Designing a minibinder for an Actinomadura MmcQ/YjbR protein

A tyrosine on a β-strand, just after a glycine-glycine-proline stretch, is the landmark of this site on the target, an MmcQ/YjbR family DNA-binding protein from Actinomadura. Around it lie a phenylalanine, histidines and charged side chains. All structures and binding effects described here are computed predictions, not measurements.

Target sequence: MSREMVVLSRQQPDLAVLPELVASASGTDLKVGGPYVFDAQDRLLLHVREPVLVTVPGEVQRLLGLPIEEPVWWVELHAATDPAEAERIARHCADAFAAQHDGTVWSESGK

Starting binder, 68 residues: QDIRSLLRKAVIAFYSGDSEGGREAFSELLKEFSEDEIKDFIASMFDLSDSEAEALFQKLMDKFAEAQ

The predicted pose of the binder on its target:
């Protein structure tokens, strides 16, 4: 079970920065392997999916209800619902990706 | 070592460029568990669909082959 967030940005996000973002969000006790973030109990907290360039006009508005002009990079972040800290870490990472790449965060929080 | 710890070790090692560590952890997985068992556990541990779990398993197999 996971919570979804989407970062929509005009520049391609650099996933190589993920370890730095995670360390800044929760200190140094989380483990990062590529797009995957684990806690000290080996629970998966966060999965950052491969960035996709969306080029079809109106597709983001159709899928998310956001009036964003394509082309735009689409990066999904899937946060575990347990532990609750996972969503906070995912939010931190999504906000940082958006800030670094002139983007916006959409989340399904409240669903 | 349990399957969760071995999978985490293999993923972290391979993605961080520790080919020897990844090879050792993944080799132990293949010794102890069938490919179907590993894929099923990837799907549950990583909260992935069956097709996504297959893709990750194949990526780990590819990295394991490169580390041999």
């Amino acid at each position: 079970m996971s919570r979804e967030m989407v970062v929509l940005s005009r520049q391609q996000p650099d996933l190589a920065v993920l370890p730095e973002l995670v360390a800044s969000a929760s200190g140094t006790d989380l483990k990062v392997g590529g797009p995957y973030v684990f806690d000290a109990q080996d629970r998966l907290l966060l999965h950052v999916r491969e960035p996709v360039l969306v080029t079809v006009p109106g597709e983001v508005q159709r899928l998310l209800g956001l009036p964003i002009e394509e082309p735009v990079w689409w990066v999904e972040l899937h946060a575990a619902t347990d532990p609750a800290e996972a969503e906070r870490i995912a939010r931190h990472c999504a906000d940082a990706f958006a800030a670094q790449h002139d983007g916006t965060v959409w989340s399904e929080s409240g669903k | 070592q349990d399957i969760r710890s071995l999978l985490r070790k293999a993923v972290i090692a391979f993605y961080s460029g520790d080919s020897e560590g990844g090879r050792e952890a993944f080799s132990e997985l293949l010794k102890e568990f069938s490919e179907d068992e590993i894929k099923d556990f990837i799907a549950s541990m990583f909260d992935l669909s069956d097709s996504e779990a297959e893709a990750l398993f194949q990526k780990l197999m590819d990295k394991f082959a490169e580390a041999q």

The binder's helix 1 lays Arg4, Arg8, Val11, Ile12 and Tyr15 across the site. Phe46 and Asp47 reach the target from a loop, and Glu52 and Leu56 from helix 4. Each step changes the best binder so far, called the template.

We begin with Val11Gly in helix 1. Carrying this change, the modelled complex appears less stable than the template's. Val11 rests against target Tyr36 and Phe38, whereas the variant cannot be placed reliably. Glycine removes that nonpolar contact and may also loosen the helix, so valine stays.

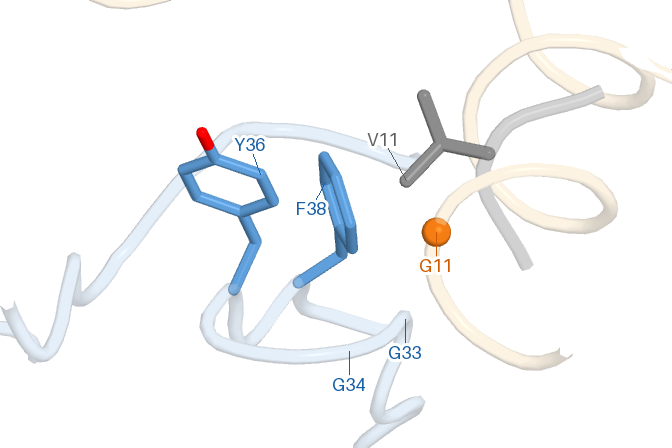
Val11Gly beside target Tyr36 and Phe38, with the old side chain gray, the new one orange and target residues blue. Throughout, dashed lines are the polar contacts of just the one model drawn; the text counts only contacts that most of the models share.

The next variant, Tyr15Leu, has lower predicted affinity than the template. Binder Tyr15 lies along target Gly33, Gly34, Pro35 and Tyr36; with leucine, no dependable binding arrangement emerges. Glycines leave their backbone accessible, and a broad tyrosine side chain probably covers it better than a branched one.

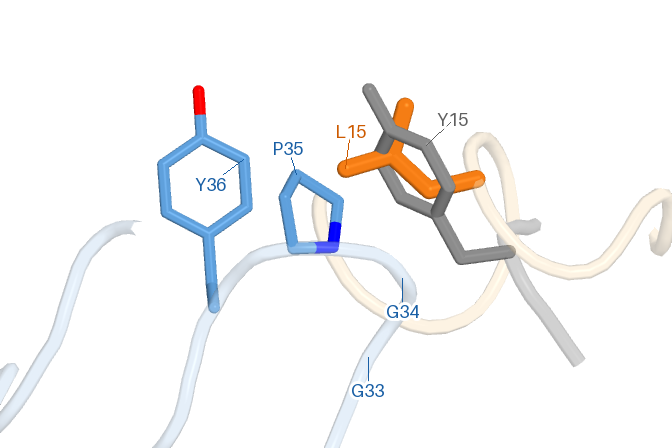
Tyr15Leu with target Gly33, Gly34, Pro35 and Tyr36.

Relative to the template, Arg8Ile makes a far better predicted binder. Arg8 forms a salt bridge with target Asp42, but also brings its positive charge close to target Lys31. Isoleucine keeps the packing against target Phe38 and Asp42 without the charge, so relief of repulsion plausibly outweighs the lost bridge. Binder Arg4 gains a hydrogen bond to the target's Asp42 backbone, while Val11 leaves target Phe38 and Phe46 leaves target Leu44. This variant becomes the template.

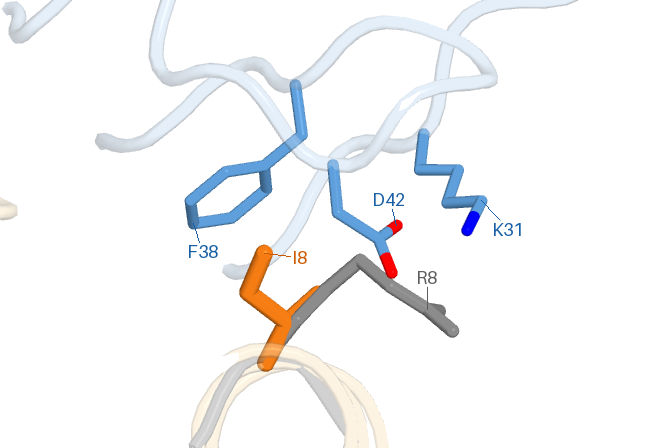
Arg8Ile among target Lys31, Phe38 and Asp42.

With Arg4Asp and Glu52Met together, the computed complex appears far less stable. In the template, Arg4 bonds to the backbone of target Asp42 and Glu52 pairs with target Arg49. The variant has no reliable placement. Aspartate would put like charges together and methionine cannot form a salt bridge, so either could be responsible.

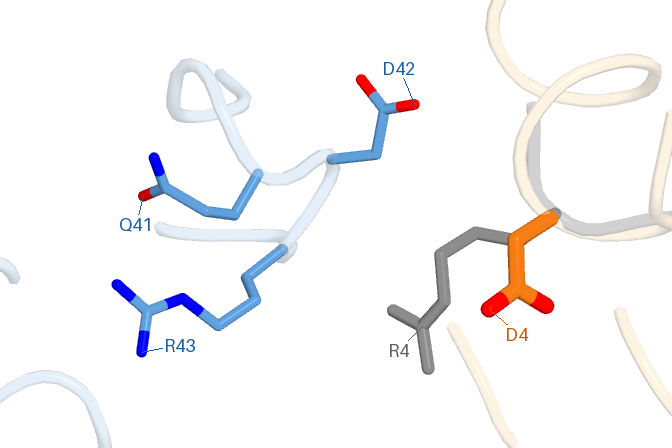
Arg4Asp, laid onto the earlier design's pose, near target Gln41, Asp42 and Arg43.

The variant combining Ile12Val and Leu48Glu has higher predicted affinity than the template. In the binder's loop, Leu48 only grazes target Tyr36, His47 and Arg49. Glutamate hydrogen bonds to the tyrosine and histidine and forms a salt bridge with the arginine, a natural match for a carboxylate. Val12 keeps isoleucine's contact with target Lys31 and adds target Val32, and binder Asp47 gains a hydrogen bond to target His78. The polar network is an appealing explanation, but neither change is tested alone. Both are carried forward.

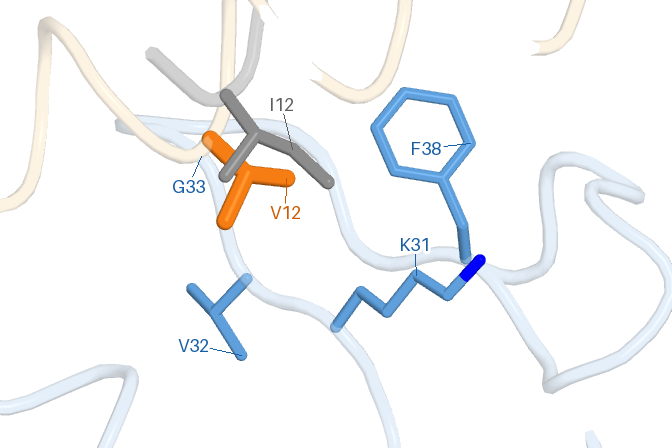
Ile12Val beside target Lys31, Val32, Gly33 and Phe38.

Against this new template, Asp47Phe gives a roughly equivalent predicted binder. The loop gives up its hydrogen bond to target His78, and the ring merely brushes target Met1 and Leu44. Binder Val11 regains target Phe38. The hydrogen bond seems dispensable or compensated for, but the template keeps aspartate.

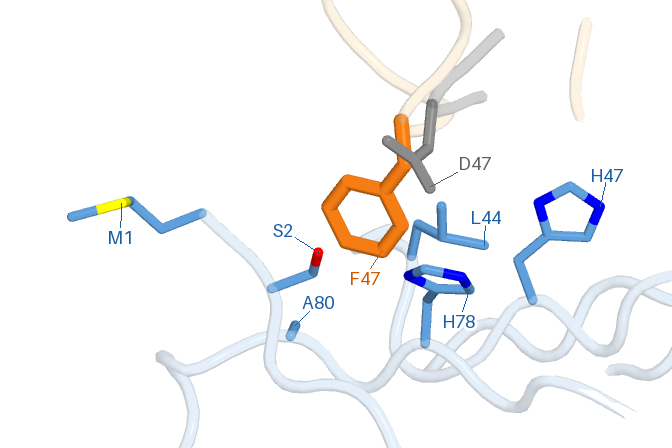
Asp47Phe with target Met1, Leu44, His47 and His78.

Carrying Val12Tyr, the modelled complex appears far less stable. Val12 fits against target Lys31 and Val32, and with tyrosine the binder finds no convincing position. The likely reason is crowding, since a large ring here could hold helix 1 away from the target strand.

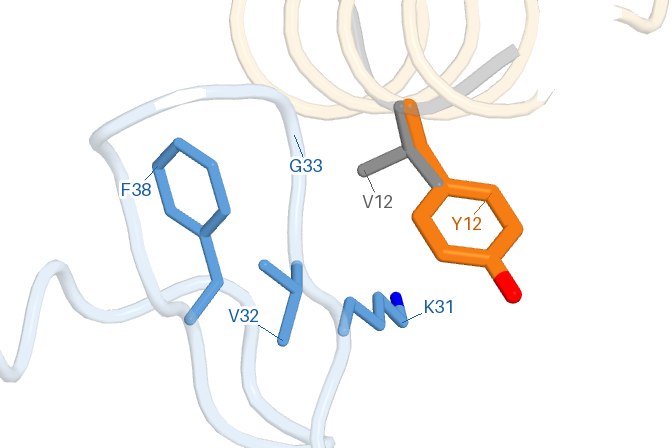
Val12Tyr, laid onto the earlier design's pose, near target Lys31, Val32 and Phe38.

For Val11His with Asp47Tyr, predicted affinity is far lower than the template's. Val11 at this stage touches target Gly33. Histidine keeps that contact, bonds to the glycine's backbone and reaches target Tyr36 and Phe38. Tyr47 loses the bond to target His78 and finds no lasting partner. Binder Phe46 gains target Leu44, but Val12 and Tyr15 lose target Lys31 and Pro35, respectively. Burying a larger, polar side chain at position 11 may cost more than its new contacts return, though its effect is not isolated.

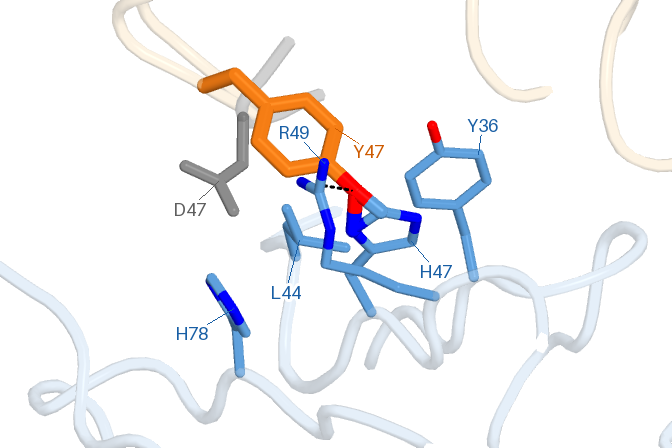
Asp47Tyr with target Leu44, His47, Arg49 and His78.

Asp47Thr makes a binder predicted to be about equal to the template. Threonine has no persistent target contact, so the bond to target His78 goes, as does the one from binder Glu48 to target Tyr36. New packing of binder Val11 on target Phe38 and Phe46 on target Leu44 may offset this. The template is unchanged.

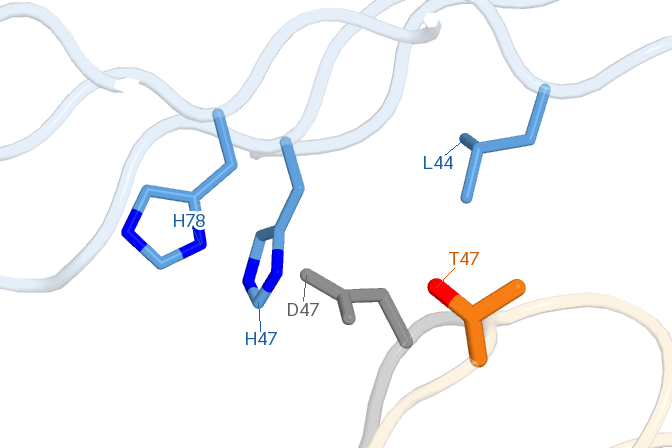
Asp47Thr near target Leu44, His47 and His78.

With Leu56Lys in helix 4, the computed complex appears less stable. Leucine sits against target Tyr36; lysine does too, and adds a hydrogen bond to it. Elsewhere, binder Val11 gains target Phe38, Phe46 trades target Phe38 for Leu44, and Val12 and Asp47 lose target Lys31 and His78. The cost of partly burying a charge may exceed the value of the new bond.

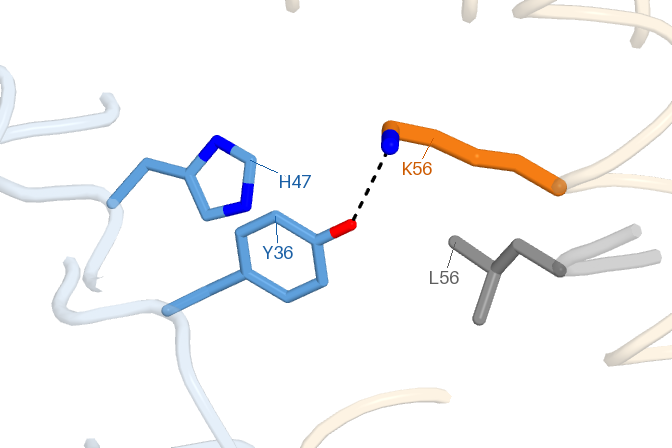
Leu56Lys beside target Tyr36 and His47.

Variant Leu56Phe has lower predicted affinity than the template. The ring still meets target Tyr36, but binder Tyr15 loses target Pro35 and Asp47 loses its bond to target His78. Extra bulk perhaps nudges the binder enough to disturb contacts elsewhere. Leucine is retained.

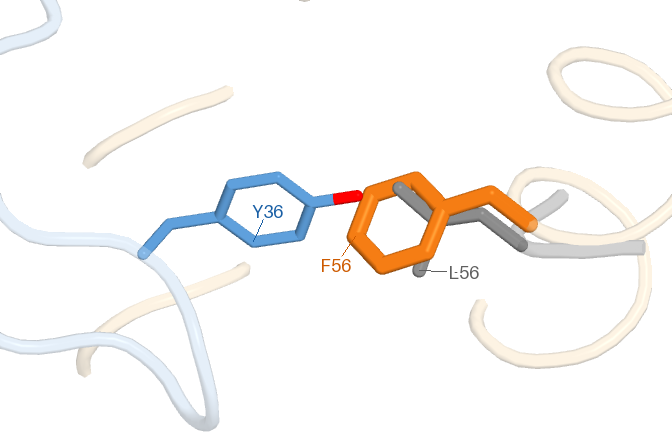
Leu56Phe beside target Tyr36.

Relative to the template, Val11Asn with Val12Arg makes a far poorer predicted binder. The valines cover target Lys31, Val32 and Gly33, and without them the binder's placement is uncertain. Asparagine puts a polar group into close packing, and arginine could repel target Lys31, but this step cannot separate the two.

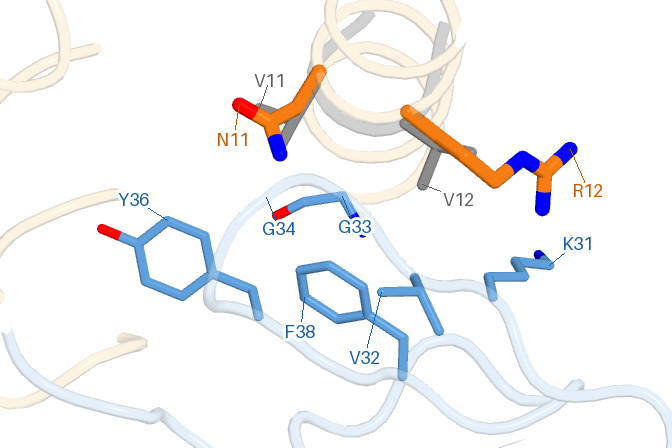
Val11Asn and Val12Arg, laid onto the earlier design's pose, near target Lys31, Val32, Gly33 and Tyr36.

Carrying Met45Ile in helix 3, the modelled complex appears less stable. Methionine only skims target Asp42 and Leu44, and isoleucine skims Leu44 alone. Such faint contacts do not explain the result, although a β-branched residue may suit the helix less well.

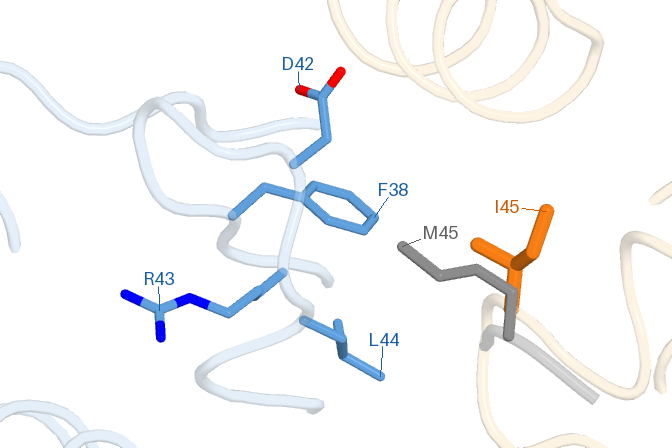
Met45Ile with target Phe38, Asp42, Arg43 and Leu44.

Pairing Ile8Glu with Val12Ala gives far lower predicted affinity. The binder shifts on the target. Position 8 leaves target Phe38 and Asp42 for a salt bridge with Arg43 and a bond to the Leu44 backbone, while position 12 moves from target Lys31 and Val32 to Phe38 and Asp42. Binder Arg4 exchanges target Asp42 for other backbone partners and lands near the like charge of target Arg43. The new polar contacts apparently do not make up for displacing helix 1.

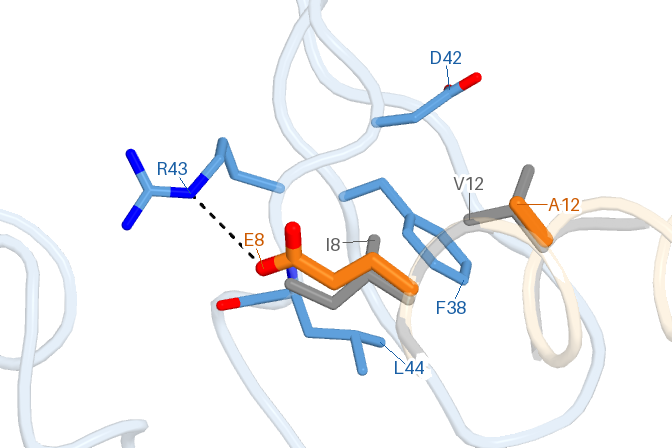
Ile8Glu and Val12Ala, with the old binder laid onto the new pose, near target Phe38, Asp42, Arg43 and Leu44.

Relative to the template, Ser16Asn makes a better predicted binder. Serine, in helix 1, has no regular target partner, whereas the longer asparagine hydrogen bonds to the backbone of target Val32, probably helping to anchor the helix. Binder Val11 and Tyr15 now meet target Tyr36, and the Asp47 backbone bonds to target His47. In exchange, Val11 leaves target Gly33 and Val12 leaves target Lys31. Asn16 joins the template.

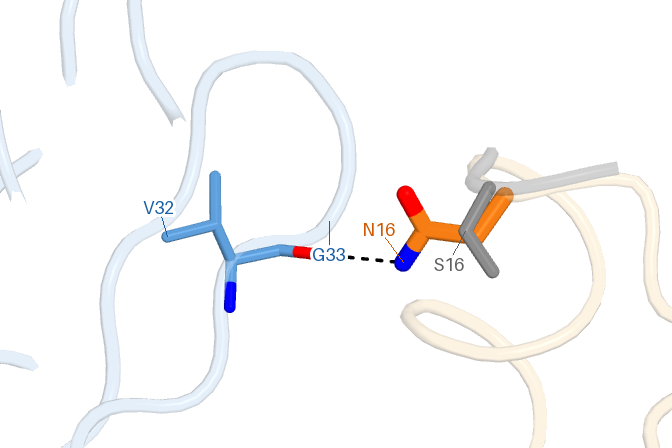
Ser16Asn beside target Val32 and Gly33.

With Leu56Phe made in this Asn16 template, the computed complex appears less stable. Phenylalanine contacts target Tyr36 as leucine does, and binder Phe46 gains target Leu44. However, binder Val11 and Tyr15 both lose Tyr36, and Val12 loses target Val32. In both backgrounds, then, the larger ring seems to unsettle helix 1.

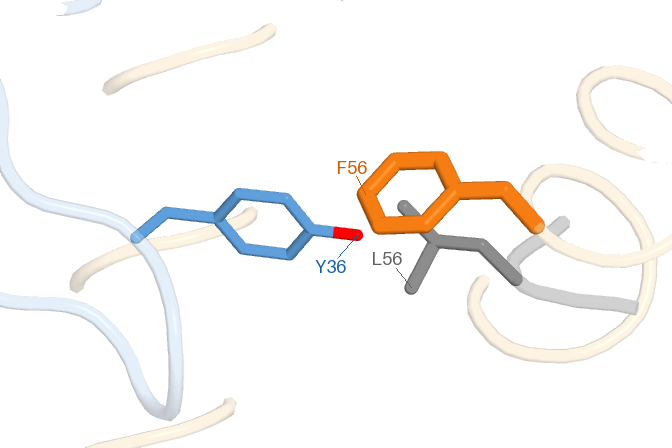
Leu56Phe with target Tyr36.

The variant with Tyr15Phe and Met45Ile has far lower predicted affinity. Phe15 keeps target Gly33 and Gly34 but loses Pro35 and Tyr36, while position 45 stays at the margin of the interface. Binder Val11 also loses target Tyr36, and Asp47 its bonds to target His47. The tyrosine hydroxyl may help seat the ring, but Met45Ile is unfavorable alone in an earlier template, so the loss cannot be assigned to Phe15 alone.

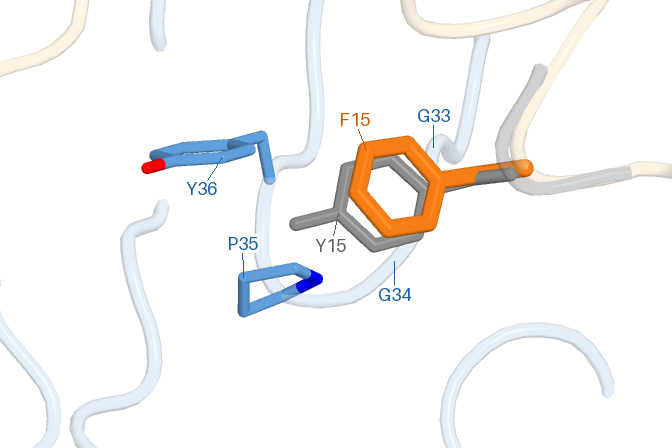
Tyr15Phe along target Gly33, Gly34, Pro35 and Tyr36.

Together, Arg4Glu and Glu52Asp make a poorer predicted binder than the template. Asp52 preserves the salt bridge to target Arg49. Glu4 still touches target Asp42 but lacks arginine's bond to its backbone. Binder Ser5 picks up a bond to Asp42, while Val11 and Tyr15 lose target Tyr36. Repulsion between acids and the shorter reach of Asp52 are both possible causes.

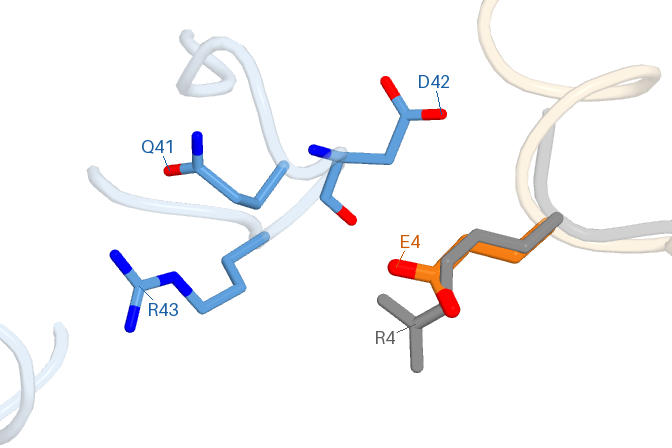
Arg4Glu near target Gln41, Asp42 and Arg43.

Carrying Tyr15Ile, the modelled complex appears far less stable than the template's. Tyrosine spans target Gly33 through Tyr36, and with isoleucine no trustworthy arrangement is found. As with leucine, a branched aliphatic group seems unable to replace the flat ring.

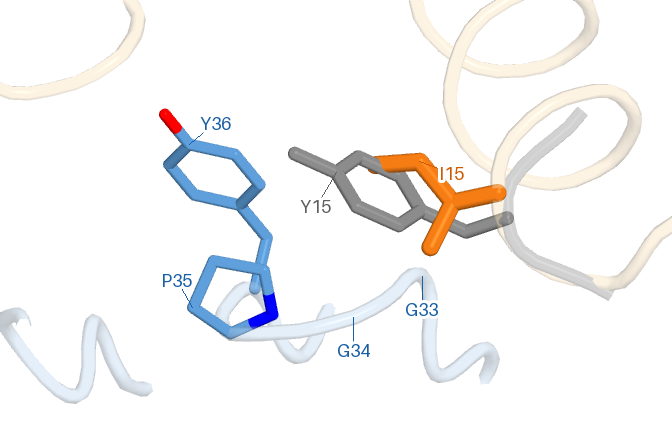
Tyr15Ile with target Gly33, Gly34, Pro35 and Tyr36.

The best design overall carries Arg8Ile, Ile12Val, Ser16Asn and Leu48Glu. It is predicted to bind far better than the starting binder, and its interface is modelled with confidence.

Final sequence: QDIRSLLIKAVVAFYNGDSEGGREAFSELLKEFSEDEIKDFIASMFDESDSEAEALFQKLMDKFAEAQ

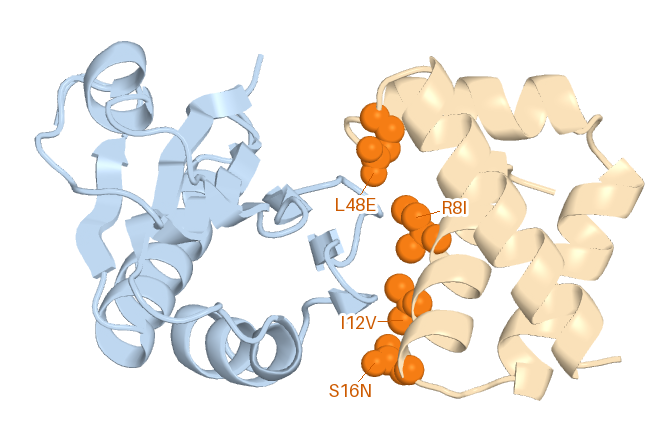
The final complex, with the target pale blue, the binder pale orange and side chains that differ from the start as orange spheres.

For this target, the predictions favor a helix with compact nonpolar side chains, Ile8, Val11 and Val12, over target Phe38, Tyr36 and Val32, and with Tyr15 along the target's glycine-proline stretch. On either side, binder Arg4 and Asn16 hydrogen bond to the target backbone. Binder Phe46 and Leu56 pack around target Tyr36, and the acidic Glu48 and Glu52 face target Arg49, with Glu48 also bonding to target Tyr36 and His47. Binder position 47 is more tolerant, accepting phenylalanine or threonine.

The predictions disfavor glycine at binder position 11, a large ring at 12, aliphatic replacements at 15, isoleucine at 45, lysine or phenylalanine at 56, and positive charge near target Lys31. On the weaker evidence of paired changes, they also argue against acids at 4 and 8 and polar side chains at 11.